Design review of a minibinder against cytidine deaminase

The target was cytidine deaminase, an enzyme that converts cytidine to uridine. The site combined exposed loops with neighbouring helices, presenting aromatic side chains, charged groups and accessible backbone.

Target sequence: MTDLPHVHDAEPRPGEGTDQGGTAVGPSVDWDALRDAAREIMTRAYAPYSGFPVGAAALVDDGRVVVGCNVENAAYGVTLCAECSLVSSLVGTGGGRLVAFACVDGHGATLMPCGRCRQLLWEHGGPDLLVDTVRGIKTMRDVLPDAFGPEDLEERS

The starting binder had 66 residues and three helices: EPIDYDNLTEEEIERLLRIASAQAEADYGMTPEEFYKMADRIIAEFEADGYSVSDAVYYIMRRVMQ

The two are predicted to dock like this:
């Protein structure tokens, strides 16, 4: 784990084409609405140190949308990611399974979940969770192929 | 005063890299030494391709920050 950009290198370099094109074939998810929810909560982020606000939104299997934003801290390593508050809200409002996830930065541009956040999303959404990525809609299985969780141990993948 | 990621000052770059290093350690177990070695390589690669240091730092932030 010595090279963050190369380990899960979904992020294009400037000038490289990105195709978030779209409307992935899959469950009927209103991706524009989900991205808009992520953009809305992003405006409430507490990011005074980096100026890098992040917002996340996810569709739950019962139809709820849960959201979260990052909360920075002067002790930088204590910063809470958007996915942390999203998963806390999921559990605190009744649980369920995440079925679709989108995450955006301060420009409203799609972000990839970080390594710890991929594990959080894996635990609560599993391998079939749909993730909005800079390269289109993918499953969590595709985004985190080395993820290790209860579902990988106990269930079919 | 908002940070302009298109035109980062040297002081801003240093601060952002410290923030990113702390996040990488917390989220990936990457030591600061490993982080700065990677960051320096990415910056050098971006500059070799005609991009700015600001472009490279923004790229790093997008990969690290959540």
């Amino acid at each position: 784990m010595t090279d963050l950009p190369h380990v899960h290198d979904a992020e294009p370099r400037p000038g490289e084409g990105t195709d978030q094109g779209g409307t992935a074939v899959g469950p009927s998810v209103d991706w524009d609405a989900l991205r808009d929810a992520a953009r809305e909560i992003m405006t409430r982020a507490y990011a005074p140190y980096s100026g890098f606000p992040v917002g996340a939104a996810a569709l739950v299997d019962d139809g709820r949308v849960v959201v979260g934003c990052n909360v920075e801290n002067a002790a930088y390593g204590v910063t809470l990611c958007a996915e942390c508050s999203l998963v806390s809200s999921l559990v605190g409002t009744g649980g369920g399974r995440l079925v679709a996830f989108a995450c955006v930065d301060g420009h409203g541009a799609t972000l990839m979940p970080c390594g710890r956040c991929r594990q959080l999303l894996w635990e609560h959404g599993g391998p079939d969770l749909l993730v909005d990525t800079v390269r289109g809609i993918k499953t969590m299985r595709d985004v985190l192929p080395d993820a290790f969780g209860p579902e990988d141990l106990e269930e079919r993948s | 005063e908002p940070i302009d990621y298109d035109n980062l000052t040297e002081e801003e770059i240093e601060r952002l890299l410290r923030i990113a290093s702390a996040q990488a350690e917390a989220d990936y177990g990457m030591t600061p030494e490993e982080f700065y070695k990677m960051a320096d390589r990415i910056i050098a690669e971006f500059e070799a391709d005609g991009y700015s240091v600001s472009d490279a730092v923004y790229y790093i932030m997008r990969r690290v920050m959540q």

All structures and binding outcomes were computed, not measured. Each round began from the current lead, the best design up to that point. Changes always refer to binder residues.

Round 1 made E34R in helix 2, where the glutamate grazed target M1. Carrying E34R, the binder formed a predicted interaction about as strong as the starting design's. The arginine found no lasting partner, which probably explained why reversing the charge mattered little. It was not kept.

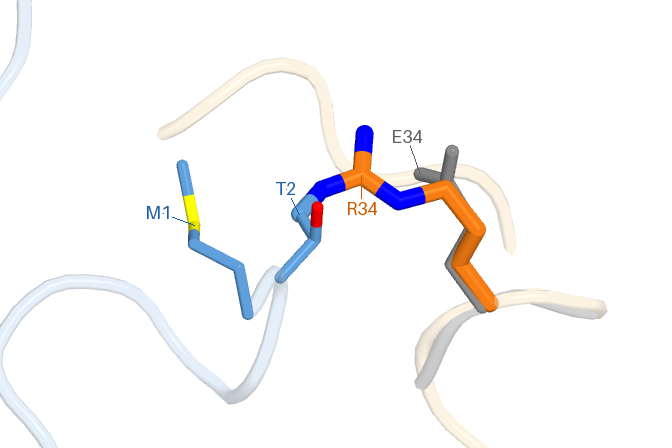
E34R near target M1 and T2, with the old side chain gray, the new one orange and target residues blue. In every panel, a dashed line is a polar contact in that particular model; only those that persist from model to model count as bonds in the text.

Round 2 combined A26V, F46Y and R63Q, one in each helix. A26 brushed target G77, F46 lay against target R13, and R63 against target E11. What the set produced was tighter predicted binding, and it became the current lead. V26 settled against target G77, Y46 had no steady contact, and Q63 grazed target F148. Valine may have filled space beside the glycine, though no change could be credited individually.

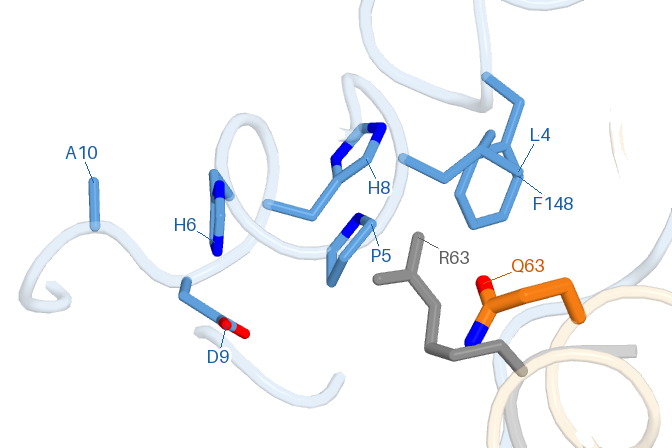
R63Q with target L4, P5, H6, H8, D9, A10 and F148.

Round 3 tried L16Q, E34D, Q63K and Q66H. L16 rested on target S50, E34 was free, and Q63 grazed target F148. The terminal Q66 hydrogen-bonded to the backbone of target A82 and M112. These changes weakened modelled binding and were dropped. Q16 bonded to the target's S50 backbone, K63 met target F148, and H66 bonded to target E83 in place of the backbone links. The binder shifted, and its I3 and Y5 lost their hold on target S50, possibly outweighing the new bonds.

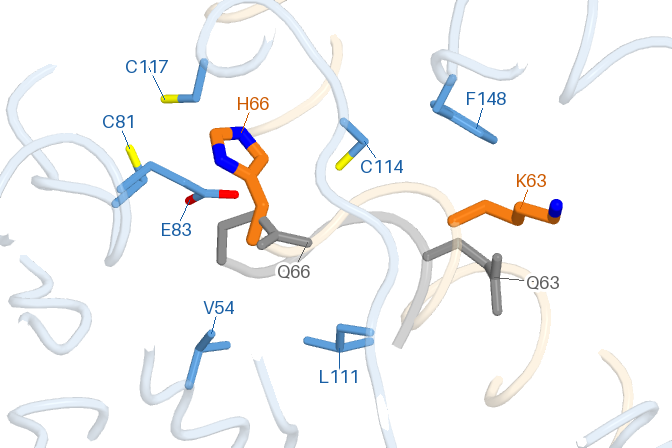
Q66H and Q63K with target C81, E83, C114, C117 and F148.

Round 4 introduced M30Y, Y59I and Q66W. Loop residue M30 touched target L153, Y59 had no steady partner, and Q66 sat beside target P113, C114 and C117. There was reason to expect much weaker binding, so the lead stood. Y30 lost its contact, I59 reached target P14, and W66 stayed in place without the bond to target M112. Rigid rings may have fitted poorly where flexible side chains had been.

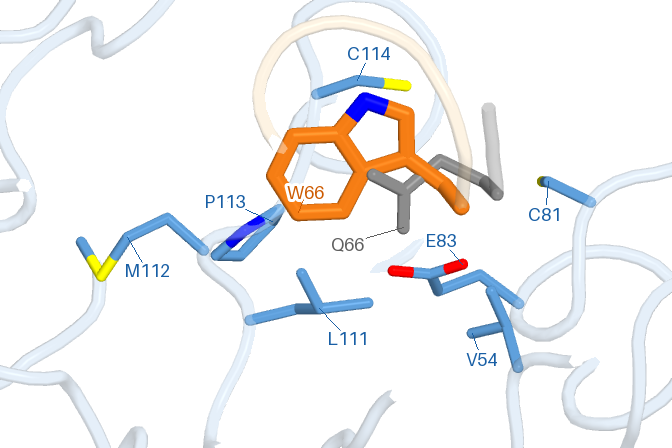
Q66W with target C81, M112, P113 and C114.

Round 5 made M61V in helix 3, where methionine lay against target F52. The change was predicted to reduce affinity and was discarded. Valine still touched that ring, but the binder moved. A short, branched side chain probably could not reach it from the original position.

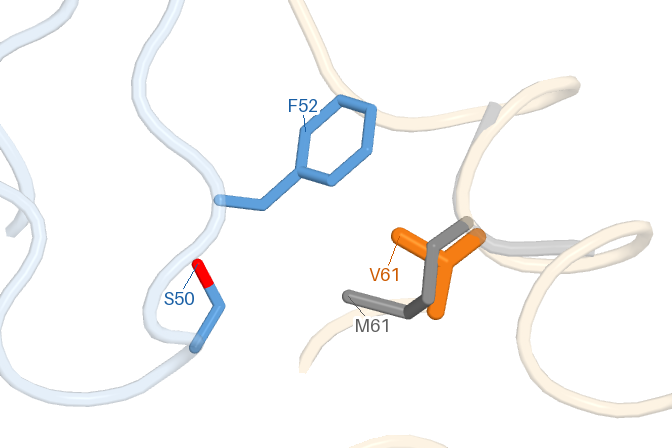
M61V with target S50 and F52.

Round 6 made Q23M in helix 1, where glutamine rested on target T79. With Q23M, the modelled interaction was stronger than the current lead's, and the change was adopted. Methionine met the same threonine. Replacing a polar amide with a nonpolar group of similar reach likely made that contact more favorable.

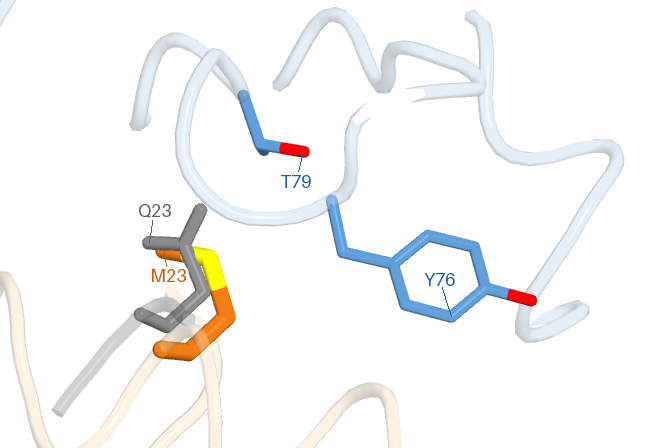
Q23M with target Y76 and T79.

Round 7 combined I3V, L16F, E34Q and Y51F. I3 and L16 both leaned on target S50, E34 was free, and Y51 skimmed target P14. The result was weaker predicted binding, and none was retained. In a shifted pose, V3 moved to target G51, F16 stayed on target S50, Q34 grazed target L153, and F51 had no steady contact. Resizing both side chains around the serine may have disturbed the fit.

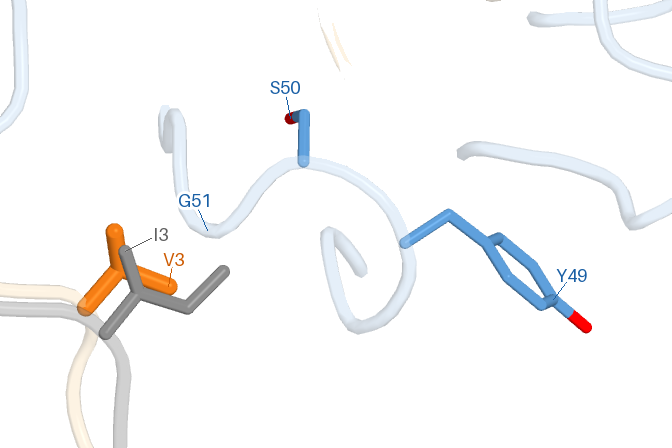
I3V with target Y49, S50 and G51.

Round 8 tried R18E, E34Q, M38A and Q66P. R18 brushed target Y76, E34 and M38 had no steady partners, and Q66 retained its bonds to target A82 and M112. Together they strengthened computed binding and gave the new lead. E18 and Q34 remained peripheral, A38 met target L153, and P66 exchanged the hydrogen bonds for contact with target L111 and M112. Binder Y28 also gained a bond to the target's G115 backbone. Better nonpolar packing was a plausible cause, though no single change was isolated.

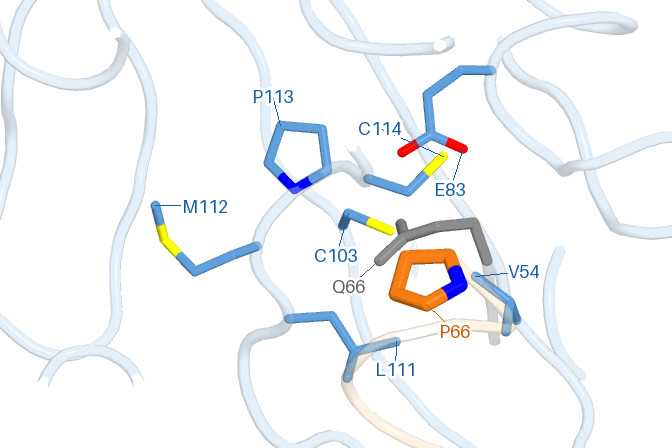
Q66P with target L111, M112, P113 and C114.

Round 9 introduced I19E, E45Q, Y58L and Q63F. I19 nestled against target Y49, S50 and Y76, E45 grazed target R156, and Q63 touched target F148. Y58 lay on target F52 and hydrogen-bonded to target D105 and H107. Binding was expected to be far weaker, and the set was rejected. The model could not place this binder reliably, so its contacts were unknown. Putting a charge among aromatic rings and removing the tyrosine's hydroxyl were both plausible liabilities.

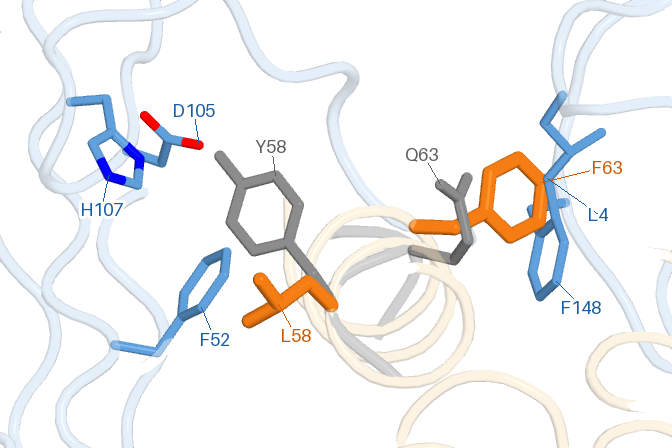
Q63F and Y58L laid onto the earlier pose, with target F52, D105, H107 and F148.

Round 10 made E12Q, at a helix 1 position with no lasting target contact. It was predicted to be roughly neutral for affinity and was not kept. Glutamine also stayed clear of the target, suggesting that the charge here mattered little.

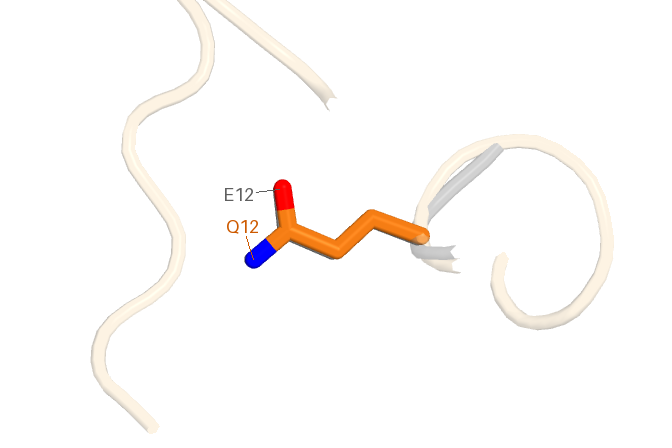
E12Q, with the old binder laid onto the new pose and no target residue close enough to draw.

Round 11 made Y5R in the opening loop, where tyrosine touched target F52 and hydrogen-bonded to the target's S50 backbone. Carrying Y5R, the binder had a far weaker predicted interaction, and the lead was unchanged. Arginine turned to bond with target H107, while binder Y58 lost its own bond to that histidine. Binder I3 and R15 also released target S50 and Y49. The tyrosine seemed to secure a wider network of contacts.

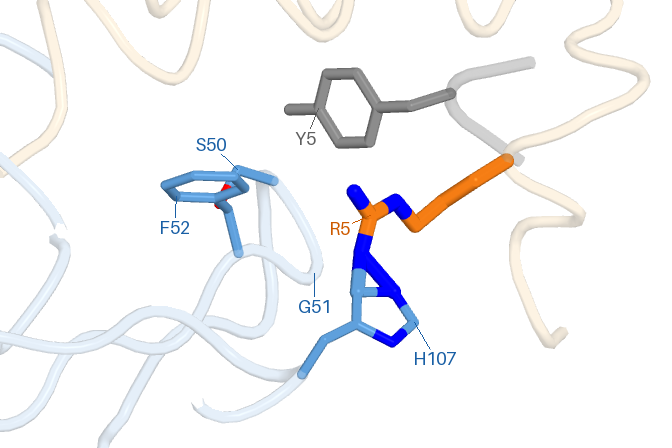
Y5R with target S50, G51, F52 and H107.

Round 12 combined Y5F, L16R and K37F. Y5 and L16 both engaged target S50, while K37 had no steady partner. They produced much weaker modelled binding and were dropped. F5 only skimmed target S50, G51 and F52, R16 bonded to the serine's backbone, and F37 stayed free. The pose moved, and binder R15 again lost target Y49. This suggested that position 5 needed its hydroxyl as well as its ring, although L16R could have contributed.

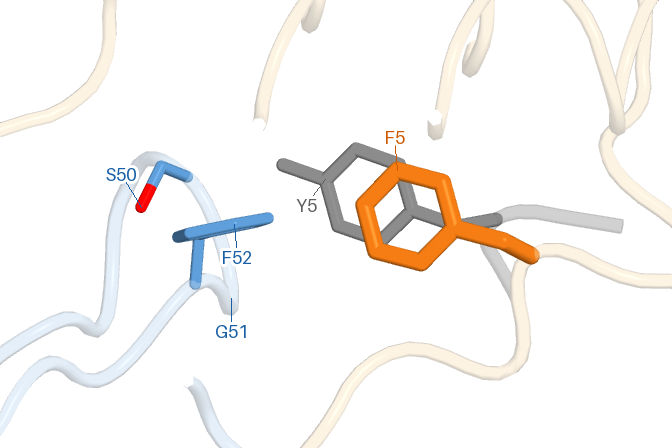
Y5F with target S50, G51 and F52.

Round 13 tried M30T, F35Y and Y59R. M30 spanned target P150 and L153, while F35 grazed target L153 and Y59 grazed target F148. The changes greatly weakened predicted binding and were set aside. T30 reached only the proline, Y35 took up the leucine, and R59 had no steady contact. The binder shifted, pulling its V26 off target R116 and its P66 off target L111 and M112. As in round 4, losing the long, flexible methionine may have hurt.

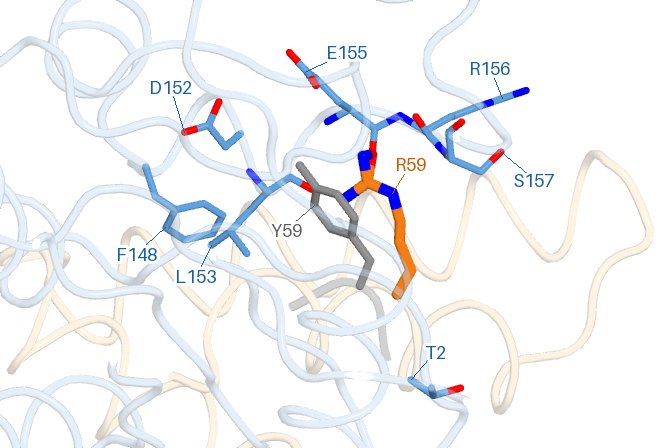
Y59R with target F148, D152, L153 and R156.

Round 14 introduced A22E, A38M, R41E and P66Q. A22 touched target Y76, A38 target L153, R41 target E154, and P66 target L111 and M112. There was reason to expect weaker binding, and the lead was retained. E22 bonded to the target's G77 backbone, M38 added target F148, and Q66 recovered its earlier bonds. However, E41 lost contact, the pose shifted, and binder R15 released target Y49. Repulsion between binder E41 and target E154 was one possible cause.

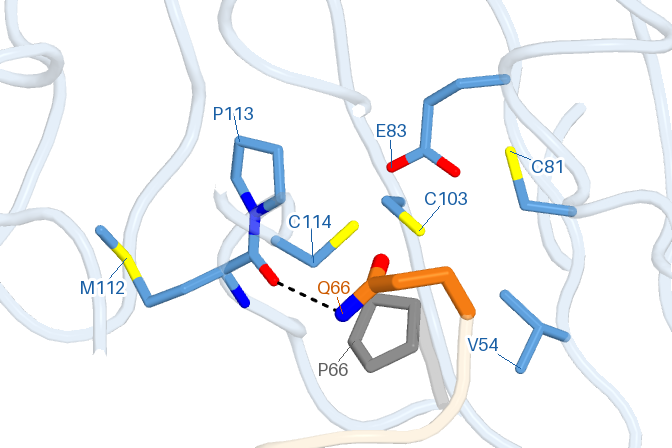
P66Q with target C81, E83, M112, P113 and C114.

Round 15 combined Y46F, Y58R and P66Q. Y46 was free, Y58 engaged target F52, D105 and H107, and P66 lay on target L111 and M112. The set was predicted to lower affinity and was not adopted. F46 reached target R13 and P14, and Q66 regained its backbone bonds, but R58 held nothing steadily. Binder R15 and Y28 also lost their bonds to target Y49 and G115. The contacts gained apparently did not make up for those lost.

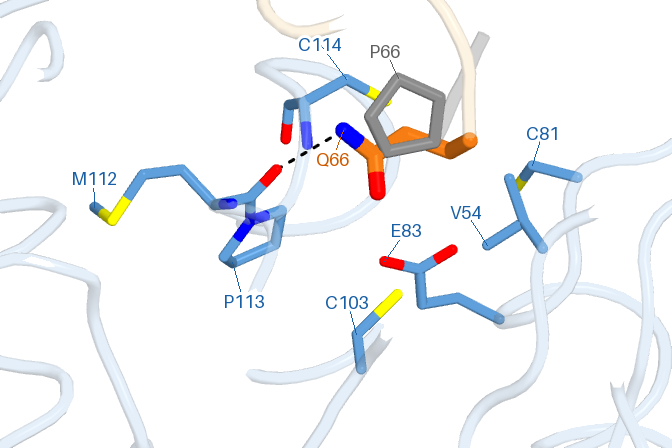
P66Q with target V54, C103, M112, P113 and C114.

Round 16 made K37R in helix 2, where lysine had no lasting partner. With K37R, the computed interaction roughly matched the current lead's, and the change was not kept. Arginine preserved the charge and likewise stayed unengaged, which probably explained the result.

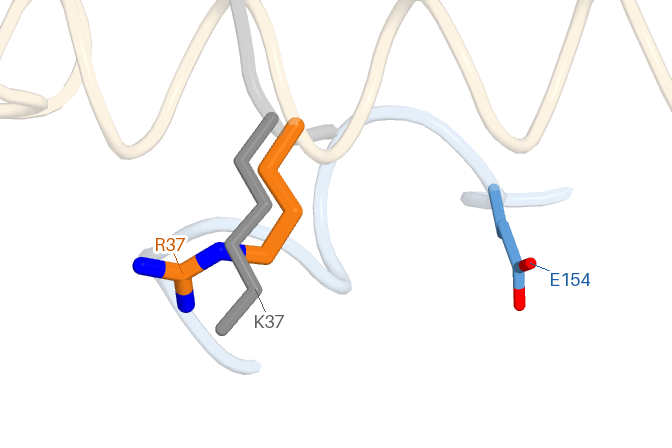
K37R near target E154.

The best design was the round 8 lead, carrying R18E, Q23M, A26V, E34Q, M38A, F46Y, R63Q and Q66P. Its interface was modelled with confidence, and its predicted binding was far stronger than the starting design's.

Final sequence: EPIDYDNLTEEEIERLLEIASAMAEVDYGMTPEQFYKAADRIIAEYEADGYSVSDAVYYIMRQVMP

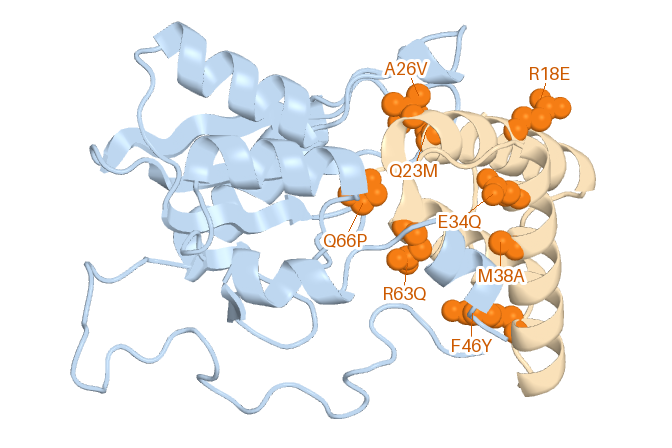
The final complex, with the target pale blue, the binder pale orange and side chains that differ from the start as orange spheres.

The predictions favored a close hold on the target loop from Y49 to F52. Single changes supported tyrosine over arginine at binder position 5, methionine over valine at 61, and methionine over glutamine at 23, against target T79. Binder I3, R15, L16, I19 and M65 completed the hold on that loop, while binder Y58 and R62 joined contact on target F52 with polar bonds to target D105.

Evidence from combined changes was less certain, but favored nonpolar side chains at binder positions 19, 26, 30, 38 and 66, and tyrosine at 58. Binder D27 and Y28, never varied, supplied a salt bridge to target R116 and a bond to the target's G115 backbone. Single substitutions at binder positions 12, 34 and 37 made little predicted difference. The predictions argued against shortening the methionines at 30 and 61, putting charges in place of the nonpolar and aromatic anchors, and accepting new hydrogen bonds at the expense of the hold on target Y49 and S50.